# A nanobody against a cyanobacterial plasmid stabilization protein

The starting design was a nanobody that sat with all three CDR loops against a plasmid stabilization system protein from Cyanophyceae, covering the target's first strand and the helices beside it.

Target sequence: MTVQFREKALMAYETMPSSQKNRVSKVIKQLDVDKSQSLKSDKLEDTDTWVVRVDPTVRLLFKKTDQGFLIIDIIDRKKEDYS

Starting nanobody: QVQLQESGGGLVQAGGSLRLSCAASGRFFELLVFGWYRQAPGKEREFVATISISGRTNYADSVKGRFTISRDNAKNTVYLQMNSLKPEDTAVYYCAATIPYERGGRLRSPSDYQYWGQGTQVTVSS

Predicted structure:
């Protein structure tokens, strides 16, 4: 299993405070070892996109690929609406 | 930007050991995949080892069981422990790093890596 990133997700990660970066990094490491089932993830309706709750406000968005997982975005719901 | 600096190379007798270090500075350390490559005179750079974001490792067949790659995220450092060294291990060793972008390769080719150190010489005498 291999984790890959879209640029949008990397830019969101870069701007996070260190405590949020640490929590996001732990989730990414769990995806990299292919234990997405140990994460509480939900599939967004009518999409191939999955969401993991990193903490009460931070959401990590990913897709499953034939090589592993593609992280497409990381969102802090407290700062902005997800839409 | 990511900058990589290798250290720990030198002269060692066959059967001996060396530990190489790669100090990384810059952004994204916890999201980087790291690799070690080596280049002997007159040869192409060849894959030695790689370590994923979560610490999963892969090795070239020629070094399996003798070399160990590891990372210390608290120190922003990657290591290559080289045991049971042979004269054919003589080369310049390079640390490499990349963020695994969506369209990147399988991280065995040198072209899959965005950042490189300047190299450290390892010489194994017979």
């Amino acid at each position: 299993m291999t984790v890959q990133f879209r640029e949008k997700a990397l830019m969101a990660y870069e701007t996070m405070p260190s405590s949020q970066k640490n929590r996001v990094s732990k989730v990414i490491k769990q995806l990299d070892v292919d234990k997405s089932q140990s994460l509480k993830s939900d599939k967004l309706e009518d999409t191939d996109t999955w969401v993991v709750r990193v903490d009460p406000t931070v959401r990590l968005l990913f897709k499953k690929t034939d090589q592993g997982f593609l992280i497409i975005d990381i969102i802090d719901r407290k700062k902005e609406d997800y839409s | 930007q990511v900058q990589l600096q290798e250290s720990g190379g030198g002269l060692v007798q066959a059967g001996g050991s060396l530990r190489l270090s790669c100090a990384a500075s810059g952004r994204f350390f916890e999201l980087l995949v790291f690799g070690w490559y080596r280049q002997a005179p007159g040869k192409e750079r060849e894959f030695v080892a790689t370590i994923s974001i979560s610490g999963r490792t892969n090795y070239a067949d020629s070094v399996k069981g003798r070399f160990t790659i590891s990372r210390d995220n608290a120190k922003n450092t990657v290591y290559l422990q080289m045991n049971s060294l042979k004269p054919e291990d003589t080369a310049v060793y390079y640390c490499a790093a990349t963020i695994p972008y969506e369209r990147g390769g399988r991280l065995r080719s040198p072209s899959d890596y965005q950042y490189w150190g300047q190299g450290t010489q390892v010489t194994v005498s017979s």

Every structure and binding outcome here came from prediction, and none was measured. Residues are numbered sequentially along each chain, not by an antibody scheme.

In CDR1, Arg27 formed a salt bridge with target Glu14, while Phe28 and Leu31 covered a hydrophobic patch of target Phe5, Leu10, Tyr13 and Ile28. CDR2 gathered Ser52, Ser54 and Arg56 around target Asp32. In CDR3, Pro100 and Glu102 hydrogen-bonded backbone to backbone with target Phe5, and Glu102 paired with target Arg6. Each variant carried substitutions in the nanobody and was compared with its parent, the best design at that point.

## Leucine 31 to phenylalanine, isoleucine 53 to leucine

With Phe31 and Leu53, the variant came out ahead in the prediction and became the parent. The ring kept leucine's contacts with target Phe5, Tyr13 and Ile28 and added Leu10. Leu53 reached target Lys29 and Asp32, and binder Glu30 gained a hydrogen bond to target Tyr13. Fuller coverage of the patch may have helped, though neither substitution was tested alone.

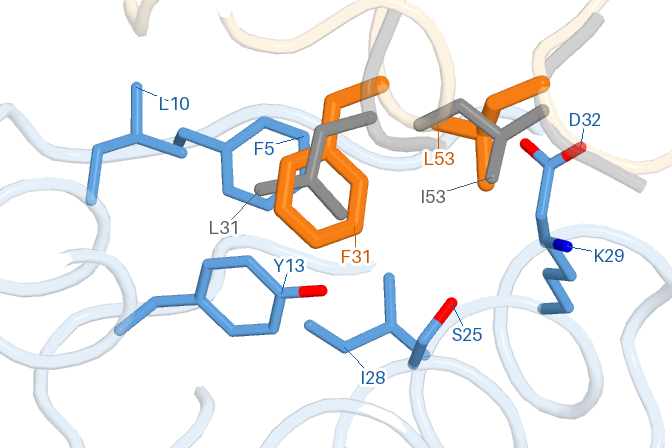
Leucine 31 to phenylalanine and isoleucine 53 to leucine, with old side chains gray, new ones orange, and target residues including Phe5 and Tyr13 blue. These views use one predicted model apiece and draw its polar contacts as dashes; a bond that most other predictions lack is treated as absent in the text.

## Arginine 103 to asparagine

Asparagine at 103 raised predicted affinity and was kept. Both side chains only grazed target Gln4, so the contacts did not explain the gain.

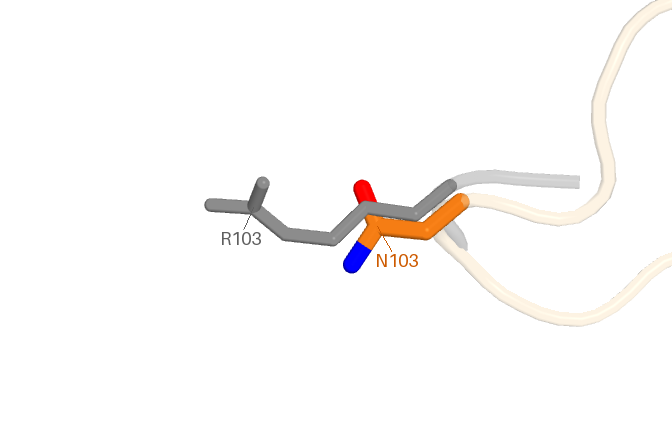
Arginine 103 to asparagine, with no target residue close enough to draw.

## Leucine 53 to isoleucine, serine 54 to threonine

With Ile53 and Thr54, computed binding went down sharply. Residue 53 shifted from target Lys29 and Asp32 to Val3 and Phe5. Thr54 kept the side-chain hydrogen bond to target Asp32 but lost the backbone one, and binder Ser52 also let go of that aspartate. Adjacent beta-branched residues may have distorted the loop.

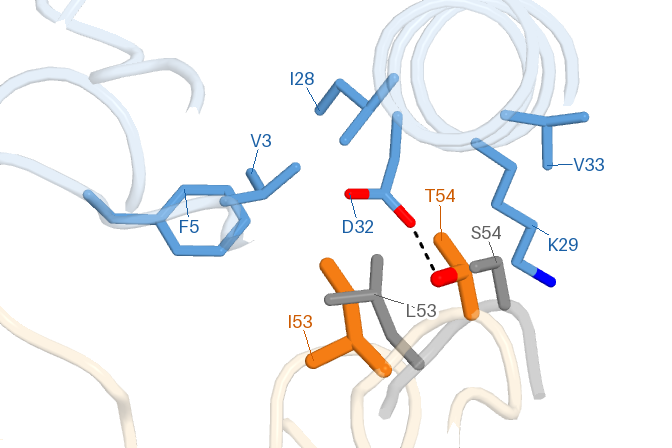
Leucine 53 to isoleucine and serine 54 to threonine, near target Phe5, Lys29 and Asp32.

## Serine 54 to lysine, glutamate 102 to methionine

Lys54 and Met102 brought a large predicted loss, and the nanobody could not be placed reliably. In the parent, Ser54 had hydrogen-bonded to target Asp32, and Glu102 had paired with target Arg6. Lysine may have been too long for the first site, and methionine offered no charge for the second.

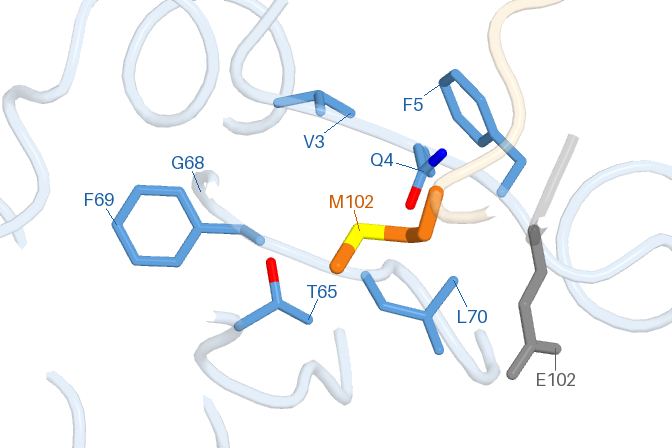
Glutamate 102 to methionine, laid onto the parent's pose near target Gln4, Phe5 and Leu70.

## Phenylalanine 31 to leucine, serine 54 to threonine

The variant with Leu31 and Thr54 fell far behind in the prediction. It gave no trustworthy pose, so any explanation rested on the parent: a ring had been removed from the target's hydrophobic patch, and an extra methyl group may have crowded the approach to target Asp32.

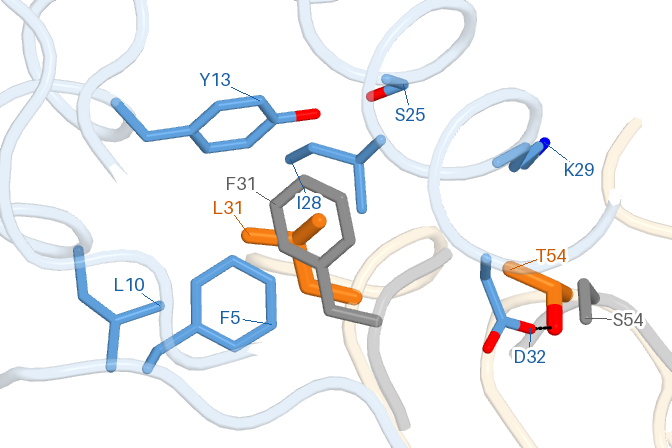
Phenylalanine 31 to leucine and serine 54 to threonine, with target Phe5, Tyr13 and Asp32.

## Valine 33 to tryptophan, glycine 104 to histidine

Introducing Trp33 and His104 was expected to reduce affinity. Tryptophan reached target Thr2, where valine had made no lasting contact, while histidine lost glycine's faint touch on target Gln4. The added contact did not make this bulkier pair an improvement.

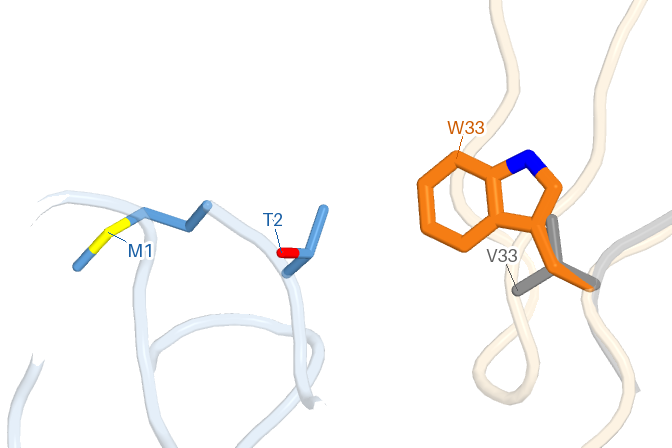
Valine 33 to tryptophan, beside target Met1 and Thr2.

## Leucine 53 to glutamate, proline 100 to serine

Predicted affinity was much lower with Glu53 and Ser100, and no dependable complex emerged. Leu53 had rested against target Lys29 and Asp32, so a carboxylate there may have been repelled by the aspartate. Serine may also have loosened the backbone that proline had presented to target Phe5.

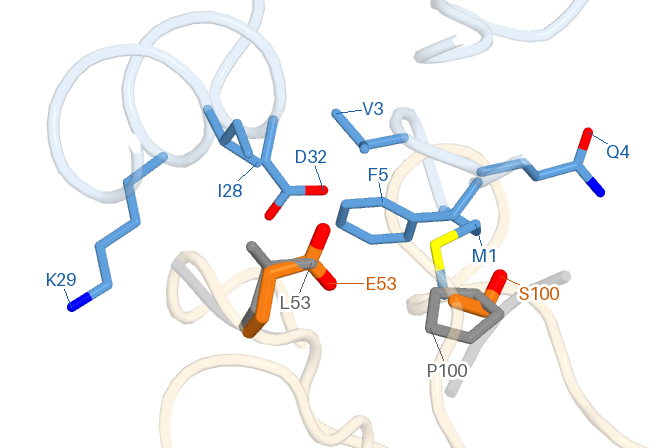
Leucine 53 to glutamate and proline 100 to serine, laid onto the parent's pose near target Phe5, Lys29 and Asp32.

## Arginine 56 to phenylalanine, proline 100 to tryptophan

Phe56 and Trp100 sent computed binding steeply down and left the pose uncertain. In this parent, Arg56 had only brushed target Thr2, Asp32 and Val33, whereas Pro100 had both leaned on and hydrogen-bonded to target Phe5. That made the loss of proline a plausible but unproven cause.

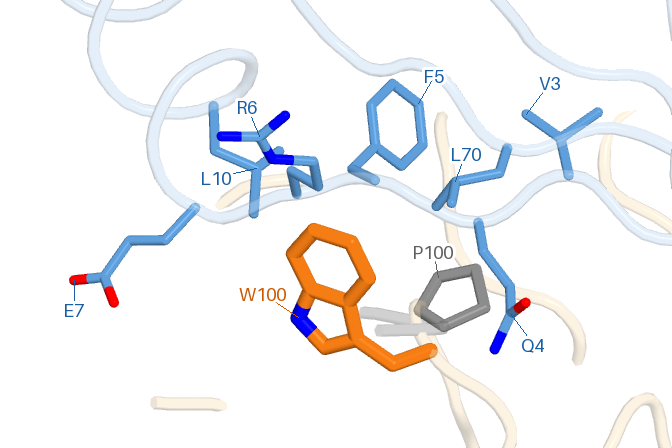
Proline 100 to tryptophan, among target Gln4, Phe5 and Leu10.

## Glutamate 30 to asparagine, serine 54 to arginine

Pairing Asn30 with Arg54 produced a large predicted loss, with no convincing placement on the target. The shorter asparagine might not have reached target Tyr13 as Glu30 had. Arginine complemented target Asp32 in charge but, like lysine, may have been too large to replace serine.

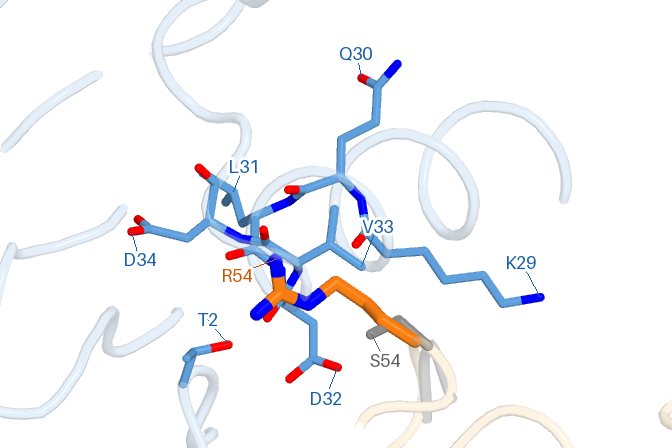
Serine 54 to arginine, laid onto the parent's pose near target Lys29, Asp32 and Asp34.

## Serine 52 to asparagine, glycine 104 to serine

Computed binding went up with Asn52 and Ser104, and both were carried forward. Residue 52 still hydrogen-bonded to target Asp32, and 104 still skimmed target Gln4. Elsewhere, binder Phe28 and Tyr101 picked up target Met11 and Glu7, respectively, while Ser54 lost its backbone bond to target Asp32. The interface may have resettled, but the local contacts gave no clear reason.

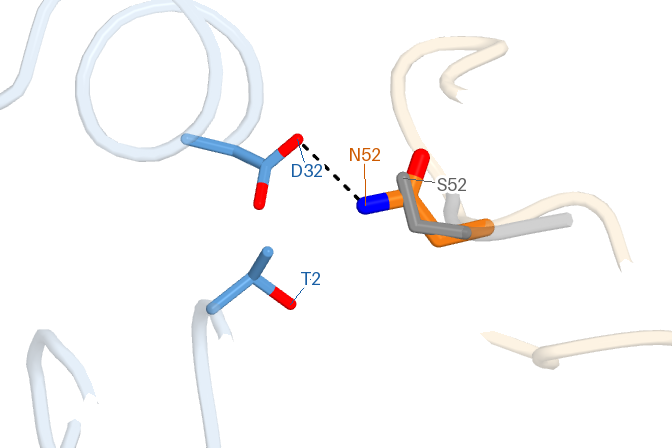
Serine 52 to asparagine, with target Thr2 and Asp32.

## Phenylalanine 31 to leucine, leucine 53 to isoleucine

Restoring Leu31 and Ile53 put the variant behind in the prediction. Residue 31 kept target Phe5 and Tyr13 but lost Leu10, Ser25 and Ile28, while 53 moved from target Asp32 to Ile28. Binder Glu30 left target Tyr13 for Ser25 and Lys29. This reversal supported the idea that the larger ring filled the patch better.

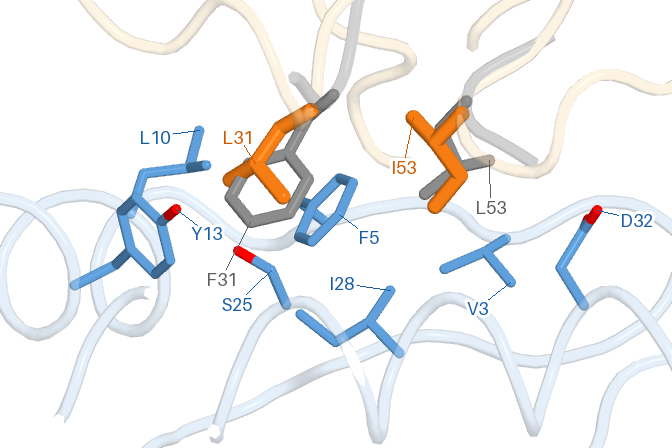
Phenylalanine 31 to leucine and leucine 53 to isoleucine, against target Phe5, Tyr13 and Ile28.

## Isoleucine 99 to valine, proline 100 to asparagine

Val99 with Asn100 was expected to reduce affinity greatly, and no reliable pose remained. Ile99 had made only glancing contact with target Leu10, while Pro100 had sat directly on target Phe5. Proline's ring restricts the backbone, so losing it may have weakened the pairing with the target strand.

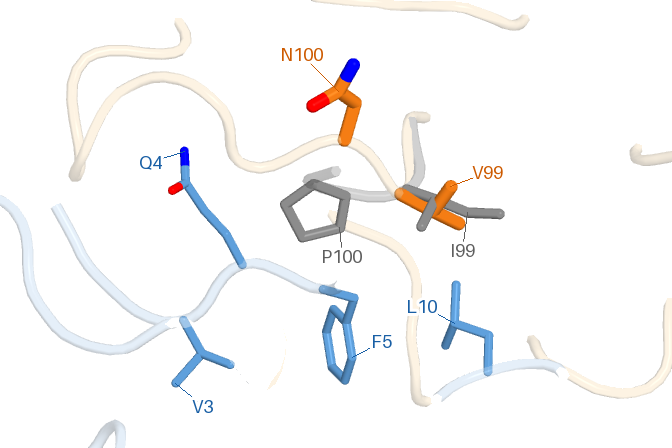
Isoleucine 99 to valine and proline 100 to asparagine, laid onto the parent's pose near target Phe5 and Leu10.

## Arginine 106 to serine, leucine 107 to glycine

Ser106 and Gly107 gave a predicted gain, and this variant became the parent. The old residues had made no persistent contact, and the new ones merely brushed target Met1. Around them, however, binder Thr98 met target Met1, Asn52 hydrogen-bonded to target Thr2, and Leu53 traded target Asp32 for Val3, although Tyr101 lost target Glu7. Smaller residues may have made room for the target's N-terminus.

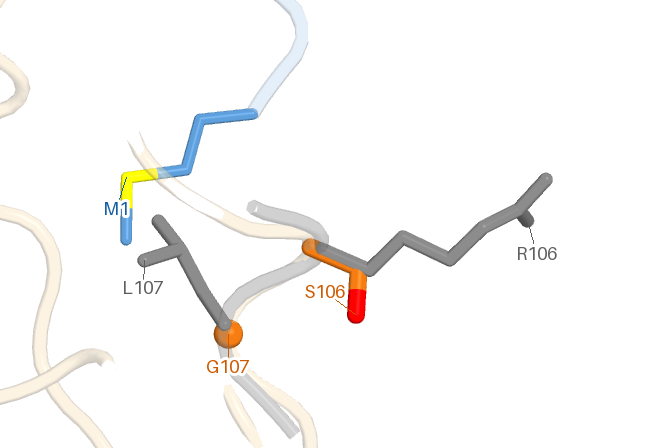
Arginine 106 to serine and leucine 107 to glycine, beside target Met1.

## Proline 100 to tryptophan, tyrosine 101 to leucine

With Trp100 and Leu101, predicted affinity was far lower. Tryptophan kept the backbone hydrogen bond to target Phe5 but lay against Thr2 and Gln4 instead of Met1 and Phe5. Residue 101 gave up target Leu10 and made a backbone bond to target Gln4. Backbone bonding alone was apparently insufficient without the original side-chain fit.

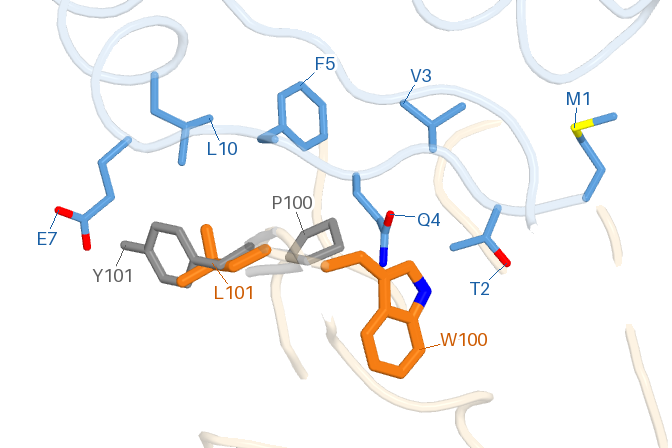
Proline 100 to tryptophan and tyrosine 101 to leucine, along target Thr2, Gln4, Phe5 and Leu10.

## Leucine 53 to tryptophan, serine 104 to asparagine

The variant carrying Trp53 and Asn104 came out far behind in the prediction. Tryptophan added target Phe5, Ile28 and Asp32 to leucine's contacts, but residue 104 lost target Met1 and its side-chain bond to Gln4. Binder Asn52 and Thr98 also released target Thr2 and Met1. The looser hold on the N-terminus may have outweighed the extra packing.

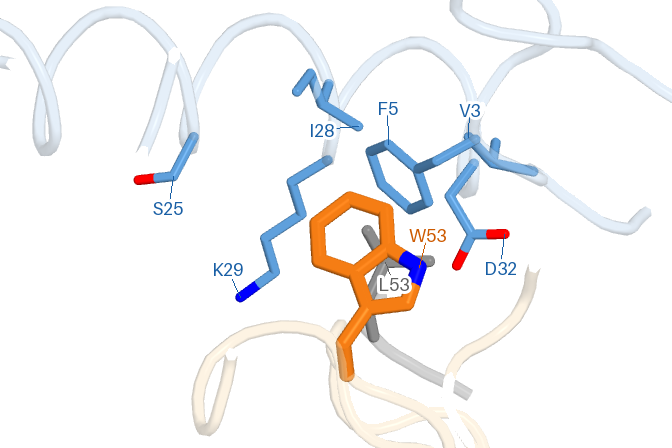
Leucine 53 to tryptophan, among target Val3, Phe5, Ile28 and Lys29.

## Serine 104 to glycine, glycine 105 to valine

Gly104 and Val105 lowered computed binding. Ser104 had touched target Met1 and hydrogen-bonded to Gln4, and Gly105 had bonded backbone to backbone with target Met1. Their replacements only grazed target Gln4. The hydroxyl was gone, and valine may have resisted a backbone shape that glycine adopted easily.

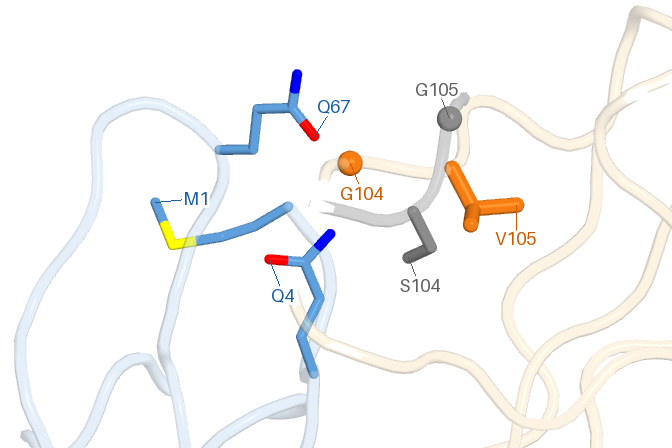
Serine 104 to glycine and glycine 105 to valine, near target Met1, Gln4 and Gln67.

## Asparagine 52 to serine, serine 106 to leucine

Ser52 and Leu106 resulted in a predicted loss. Serine held target Asp32 but no longer bridged to Thr2. Leu106 found target Thr2 and Gln67, yet binder Val33 and Thr98 both lost target Met1, again suggesting that the fit around the N-terminus mattered.

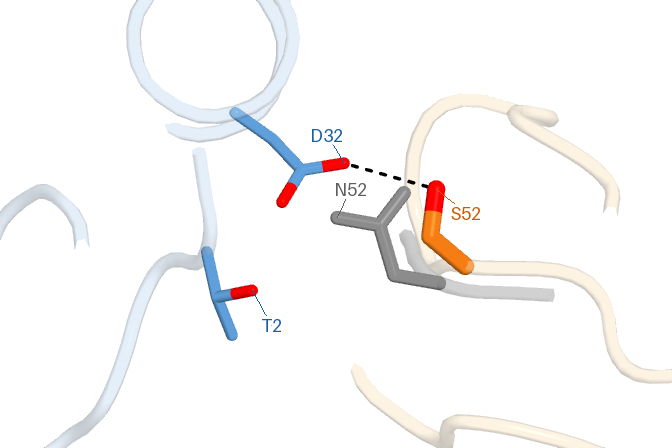
Asparagine 52 to serine, with target Thr2 and Asp32.

## The final design

The best design was the variant that introduced Ser106 and Gly107, which also inherited Phe31, Asn52, Leu53, Asn103 and Ser104. Its predicted affinity was far higher than that of the start, and its interface was modelled with confidence.

Final nanobody: QVQLQESGGGLVQAGGSLRLSCAASGRFFEFLVFGWYRQAPGKEREFVATINLSGRTNYADSVKGRFTISRDNAKNTVYLQMNSLKPEDTAVYYCAATIPYENSGSGRSPSDYQYWGQGTQVTVSS

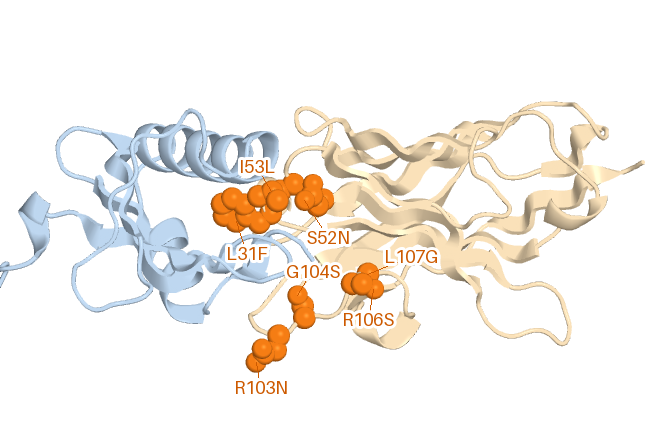
The final complex, with the target pale blue, the binder pale orange, and side chains that differ from the start as orange spheres.

## What this target wants from a binder

Because most substitutions came in pairs, preferences at single positions remained inferences. In CDR1, the predictions favored aromatic rings at 28 and 31 over the patch around target Phe5, Leu10 and Tyr13, flanked by Arg27 facing target Glu14 and Glu30 bonding to target Tyr13. In CDR2, they favored an asparagine at 52 bridging target Thr2 and Asp32, a medium-sized leucine at 53, and a small serine at 54, with Arg56 supplying positive charge near the aspartate.

In CDR3, they favored proline at 100 against target Phe5, tyrosine at 101 on target Leu10, an acid at 102 facing target Arg6, and asparagine over arginine at 103. Serines and glycines from 104 to 107 appeared to let the loop settle around target Met1 and Gln4.

The predictions disfavored every variant that replaced Ser54 or Pro100, as well as those that put charge, beta-branching or a large ring at 53, or added bulk where CDR3 met the target's N-terminus.